# Minibinder mutations against a bacterial Mop domain-containing protein

The target was a bacterial Mop domain-containing protein.

Target sequence: MLAAVVAERDEKWHLARVEFPGGSLWVRDGGHVPGQLVRVRILARDVSIALAPVNGTSIQNCLPATVEEMAADRHPALSLLRLKAGPSPLLARLTQRSAAGLALVPGKAVRVQIKAVALIG

Starting binder sequence: SNYTEKEIKEIEKDFKKVLEEYRKTGDSAPIFRILVRLMKQAGGDEKLNELLDEFLDEGNDIVLSQ

None of these binders was made or assayed, so all structures and binding effects are predictions.

## Contacts at the target's Arg74 loop and N-terminus

The first variant put alanine in place of the binder's Met39 and phenylalanine in place of its Val63; it ranked better and became the current lead. Met39, in helix 2, had rested against the target's Asp73, Arg74 and Leu80, which alanine only grazed. In helix 3, Val63 had touched the target's Pro89, whereas Phe63 lay against the target's Met1 and formed a backbone-to-backbone hydrogen bond with its Leu2. The binder also shifted, bringing its Asp57 into a hydrogen bond with the target's Ala44 backbone. Neither mutation could be credited alone.

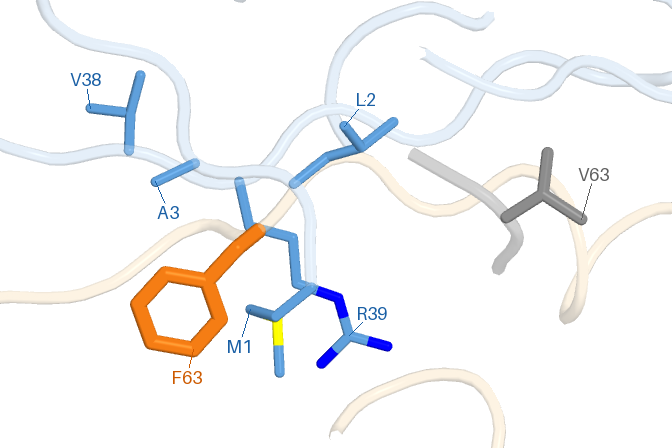
Phenylalanine (orange) in place of Val63 (gray), with the old binder laid onto the new pose and target residues including Met1 and Leu2 in blue. In every panel, a dashed line is a polar contact in that particular model; the description keeps to bonds found in a majority of the models.

With alanine in place of the binder's Asn49, the predicted effect was positive, and the mutation was kept. In the current lead, Asn49 had made no lasting contact. Alanine settled against the target's Arg74, as did the binder's Ala39, Ala42 and Leu52. A small, helix-friendly side chain probably let both helices close around the arginine's hydrocarbon stem.

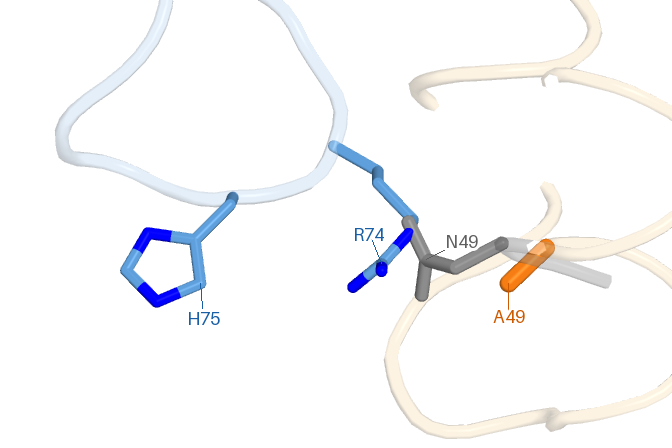
Alanine in place of Asn49, beside the target's Arg74 and His75.

Methionine in place of Ala39 and valine in place of Phe63 restored two starting binder residues, and the variant ranked far worse. Met39 reached the target's Leu80 again, but Val63 only brushed the target's Met1, where phenylalanine had leaned on Leu2. The binder's Leu52 also left the target's Arg74, and the hydrogen bond to the target's Ala44 disappeared. The current lead kept Ala39 and Phe63.

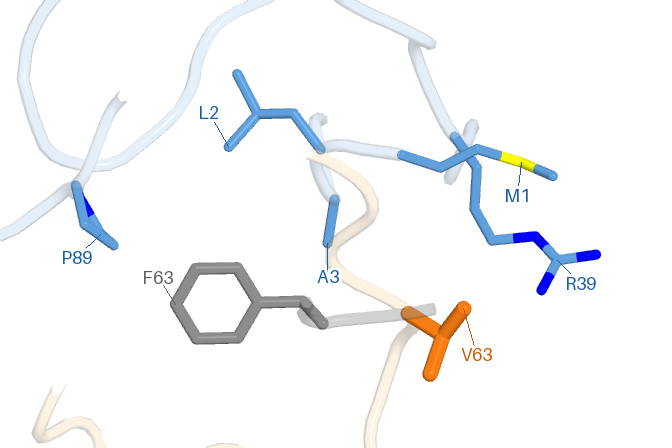
Valine in place of Phe63, with the target's Met1, Leu2 and Pro89.

## Phe32 and the acidic residues of helix 3

A variant with arginine in place of Phe32 and glutamate in place of Asp57 was expected to be a far weaker binder. The binder's Phe32 had covered two target strands, at Glu69 to Ala71 and Leu80 to Arg82, while its Asp57 had met the target's Leu43 and Ala44. The variant could not be placed reliably on the target. Burying a charge at position 32 was a plausible cause, though the longer acid may have contributed.

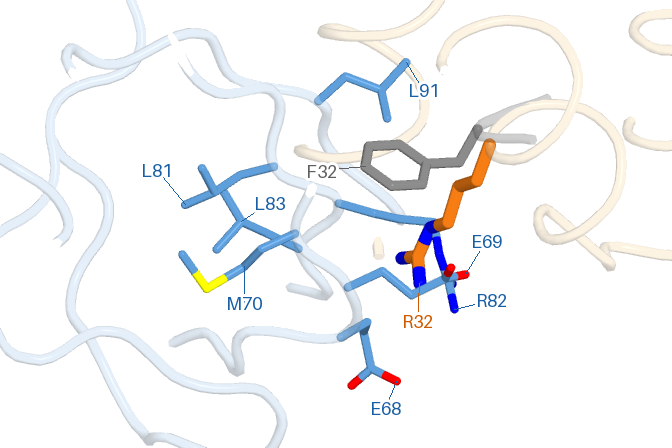
Arginine in place of Phe32, laid onto the earlier pose near the target's Glu69, Met70, Leu81 and Arg82.

Serine in place of the binder's Asp61 left the ranking about the same and was not adopted. A salt bridge to the target's Arg41 gave way to a hydrogen bond with its Arg39. Apparently a small neutral polar group could stand in for the acid here.

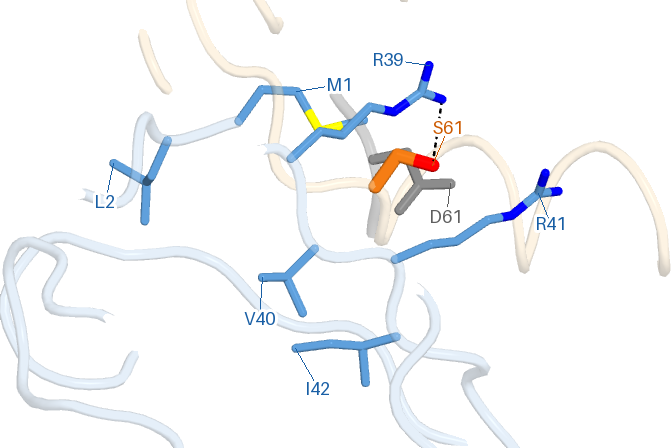
Serine in place of Asp61, near the target's Arg39 and Arg41.

The predicted effect of glutamate in place of Ala42 and lysine in place of Asp61 was strongly negative. The binder's Ala42 had sat against the target's Arg74, and its Asp61 had paired with the target's Arg41; afterwards, no dependable binding arrangement emerged. Since serine had been tolerated at 61, losing the acid was probably not the whole explanation. Lysine may have been repelled by the nearby target arginines, or glutamate may have crowded the Arg74 site.

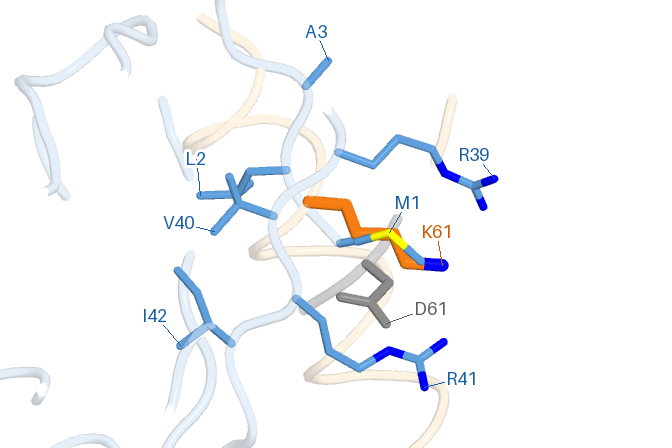
Lysine in place of Asp61, laid onto the earlier pose near the target's Arg39 and Arg41.

With leucine in place of the binder's Phe32 as the only mutation, the modelled interface deteriorated sharply. The ring's broad contact across the target's strands gave way to a complex too uncertain to interpret. Leucine is also hydrophobic, so the site seemed to need phenylalanine's size and flat shape as well.

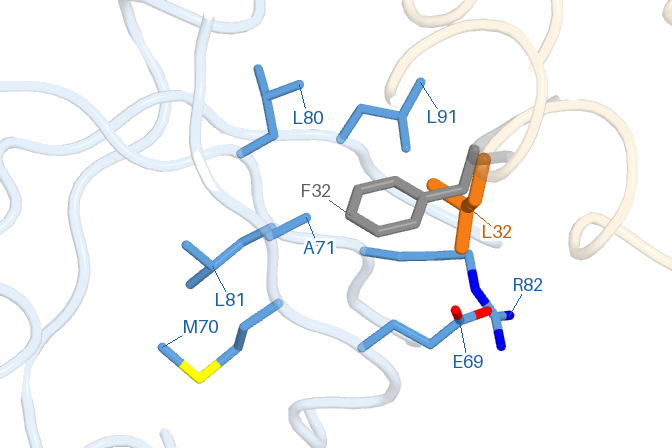
Leucine in place of Phe32, laid onto the earlier pose among the target's Glu69 to Ala71 and Leu80 to Arg82.

## Nonpolar positions on helices 2 and 3

Methionine in place of Ala39, combined with leucine in place of Phe63, ranked worse. The binder's Met39 touched the target's Asp73 and Arg74, just as alanine had, while position 63 moved from the target's Leu2 to its Pro89 and Leu91. The pose shifted, separating the binder's Ala42 from the target's Arg74 and bringing the binder's Asp53 near the like-charged target Asp73. The setback was smaller than with methionine and valine, suggesting that leucine suited position 63 better than valine did.

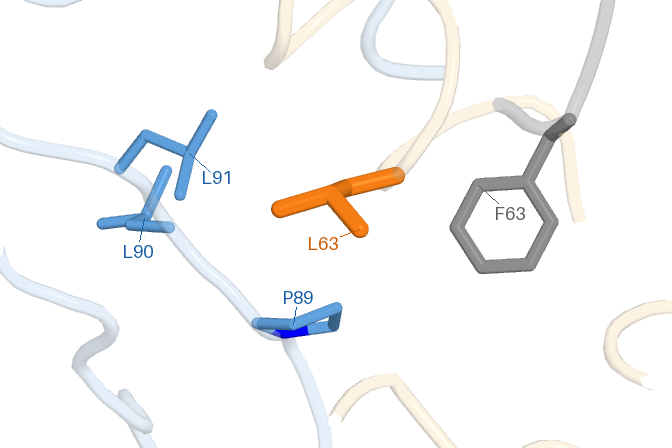
Leucine in place of Phe63, with the old binder laid onto the new pose beside the target's Pro89, Leu90 and Leu91.

Tyrosine in place of Phe32 and glutamate in place of Leu64 were expected to give a much weaker binder. The binder's Leu64 had rested on the target's Met1 and Arg39, and its Phe32 on the two strands, but the variant's placement was unreliable. Both mutations added polar groups at packing positions, where shedding water is costly, and either could have been responsible.

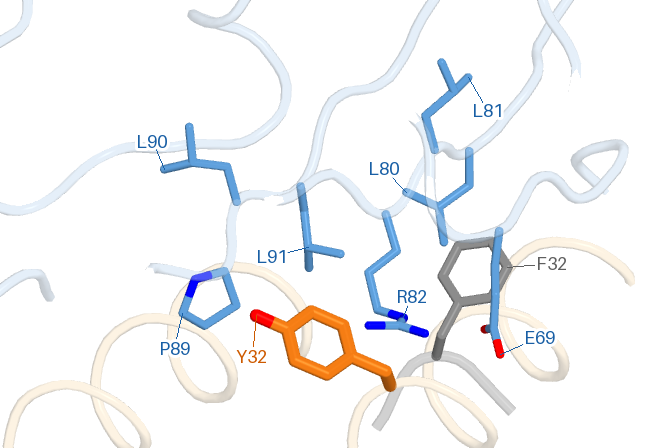
Tyrosine in place of Phe32, with the target's Glu69, Leu80, Arg82 and Leu91.

Glycine in place of Phe32, together with arginine in place of Leu35, ranked far worse. No trustworthy complex was obtained. Glycine removed the binder's ring entirely and tends to destabilize helices, while arginine introduced a charge where Leu35 had lightly touched the target's nonpolar Leu80 and Leu91. Given the result with leucine at 32, losing the ring might have been enough.

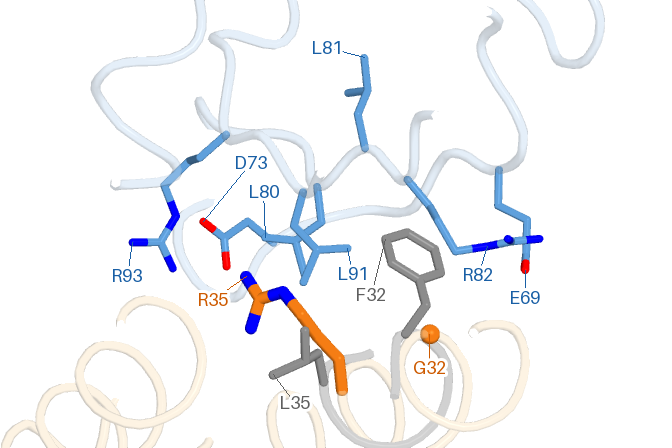
Glycine in place of Phe32 and arginine in place of Leu35, laid onto the earlier pose near the target's Leu80, Arg82 and Leu91.

## Helix 3 along the target's Leu91 and Arg93

The modelled interface deteriorated with glutamate in place of the binder's Asp53 and tyrosine in place of its Ser65. Glutamate preserved the salt bridge to the target's Arg93, and tyrosine merely skimmed the target's Arg39, where serine had lacked a steady partner. Meanwhile, the binder's Ser28, Leu52 and Leu56 lost their packing against the target's Arg82, Arg74 and Arg93, respectively. The larger side chains seemed to add little while loosening the fit elsewhere.

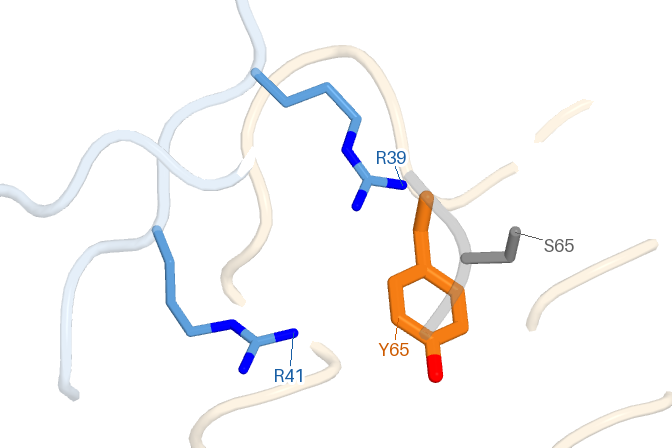
Tyrosine in place of Ser65, near the target's Arg39 and Arg41.

For aspartate in place of Ala39 and valine in place of Asn60, the predicted effect was heavily negative. The binder's Asn60 had hydrogen-bonded to the target backbone at Ile42 and Leu91, which a valine side chain cannot do. Aspartate put a negative charge where alanine had touched the target's Asp73. Either could explain why no convincing pose was found.

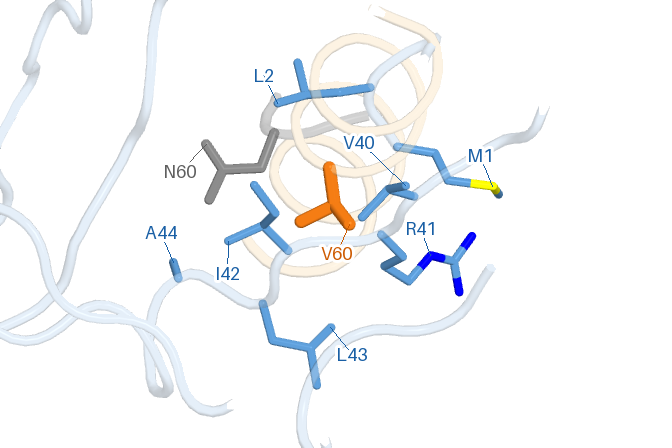
Valine in place of Asn60, laid onto the earlier pose near the target's Arg41, Ile42 and Leu43.

A variant with arginine in place of Glu54 and alanine in place of Gly59 was expected to be a stronger binder and became the current lead. Local contacts did not explain this: binder position 54 still had no steady partner, and 59 still only grazed the target's Leu91. In a shifted pose, the binder's Asp61, Phe63 and Leu64 gained contacts with the target's Met1, Leu91 and Ile42, respectively, although its Asn60 lost the hydrogen bond to Ile42. Replacing glycine may have steadied the helix.

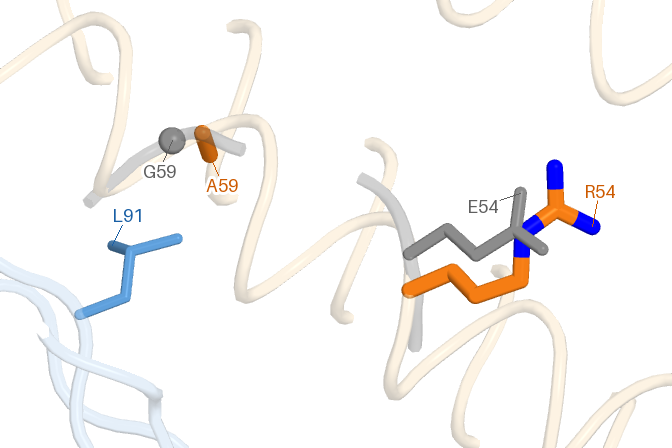
Alanine in place of Gly59 and arginine in place of Glu54, with the target's Leu91.

The modelled interface improved with leucine in place of the binder's Phe55 and isoleucine in place of its Leu56, and both were carried forward. Position 55 had no regular target contact before or after. Ile56 kept leucine's contacts with the target's Leu80 and Leu91 and added Arg93. The binder's Phe32 also reached the target's Leu91, and its Asp53 gained a salt bridge to the target's Arg74. Isoleucine's branching may have fitted this patch more closely, but it was never tried alone.

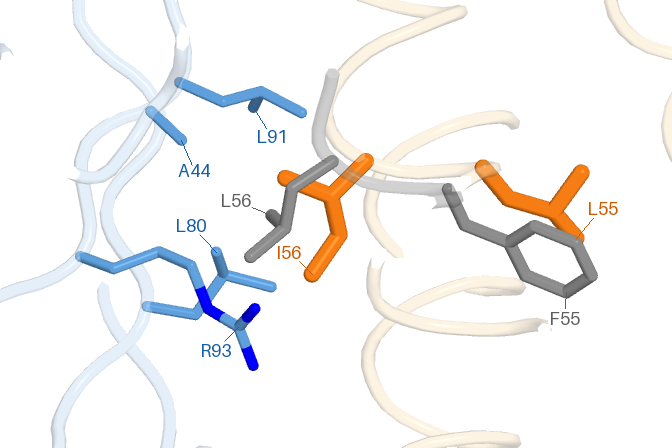
Isoleucine in place of Leu56 and leucine in place of Phe55, with the target's Leu80, Leu91 and Arg93.

## Position 39 and the binder's C-terminal tail

Tyrosine in place of the binder's Ala39 ranked worse. The ring lay against the target's Leu78, Leu80 and Arg93 instead of Asp73 and Arg74. The binder's Ala42 and Ala49 both lost the target's Arg74, and its Phe32 lost the target's Ala71, so the added bulk probably wedged apart a close fit.

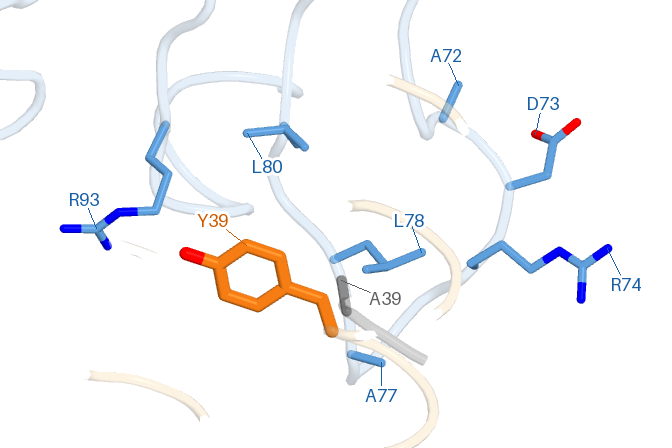
Tyrosine in place of Ala39, among the target's Asp73, Arg74, Leu78, Leu80 and Arg93.

Methionine in place of the binder's Phe63 and tryptophan in place of its Ser65 had a large negative predicted effect. Methionine retained contact with the target's Pro89 and Leu91 and added Leu90, while tryptophan spread over the target's Ala3, Ala4, Phe20, Arg39 and Val40. However, binder positions 61 and 65 lost their backbone hydrogen bonds to the target's Met1, and the binder's Leu64 left the target's Leu2. Those losses may have outweighed the new packing, though the contacts did not clearly account for so large a drop.

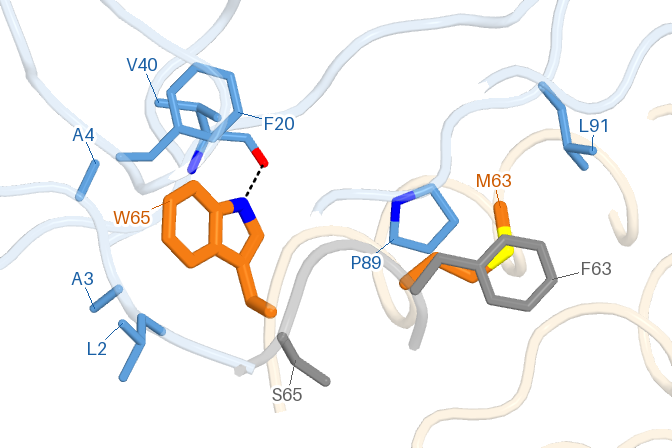
Tryptophan in place of Ser65 and methionine in place of Phe63, with the target's Ala3, Phe20, Val40, Pro89 and Leu91.

## The interface as a whole

The best design carried the new residues Ala39, Ala49, Arg54, Leu55, Ile56, Ala59 and Phe63. It ranked far better than the start, and its interface was predicted with confidence.

Final binder sequence: SNYTEKEIKEIEKDFKKVLEEYRKTGDSAPIFRILVRLAKQAGGDEKLAELLDRLIDEANDIFLSQ

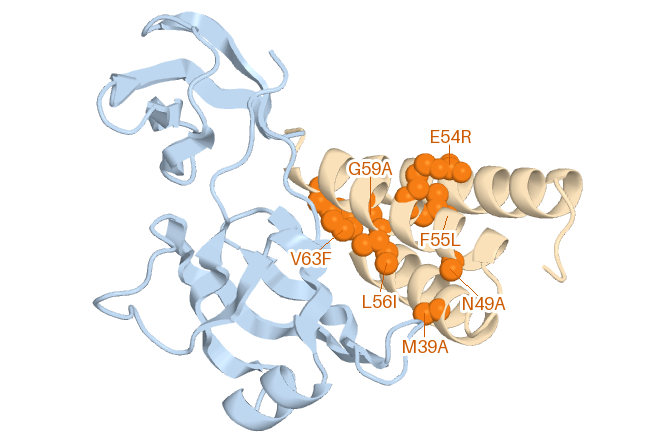
The final complex, with the target pale blue, the binder pale orange and side chains that differ from the start as orange spheres.

The predictions favored phenylalanine at binder position 32, spanning the target strands around Met70 and Leu81. They also favored small side chains around the target's Arg74, supplied by the binder's Ala39, Ala42 and Ala49. Along helix 3, the preferred design set the hydrophobic Ile56, Phe63 and Leu64 against the target surface formed by Leu2, Ile42, Leu80 and Pro89 to Leu91, although the evidence for these three came from paired mutations.

Polar contacts completed the modelled fit. The binder's Asp53 paired with the target's Arg74 and Arg93, its Asp57 and Asn60 hydrogen-bonded to the target backbone, and its own backbone at 61 and 65 held the target's Met1. Position 61 accepted either aspartate or serine.

The predictions argued against replacing the binder's Phe32 or adding bulk at 39. Less directly, they disfavored charges at binder positions 35, 39, 42 and 64, a positive charge at 61, a nonpolar residue at 60 and large aromatics at 65, even when these touched more of the target.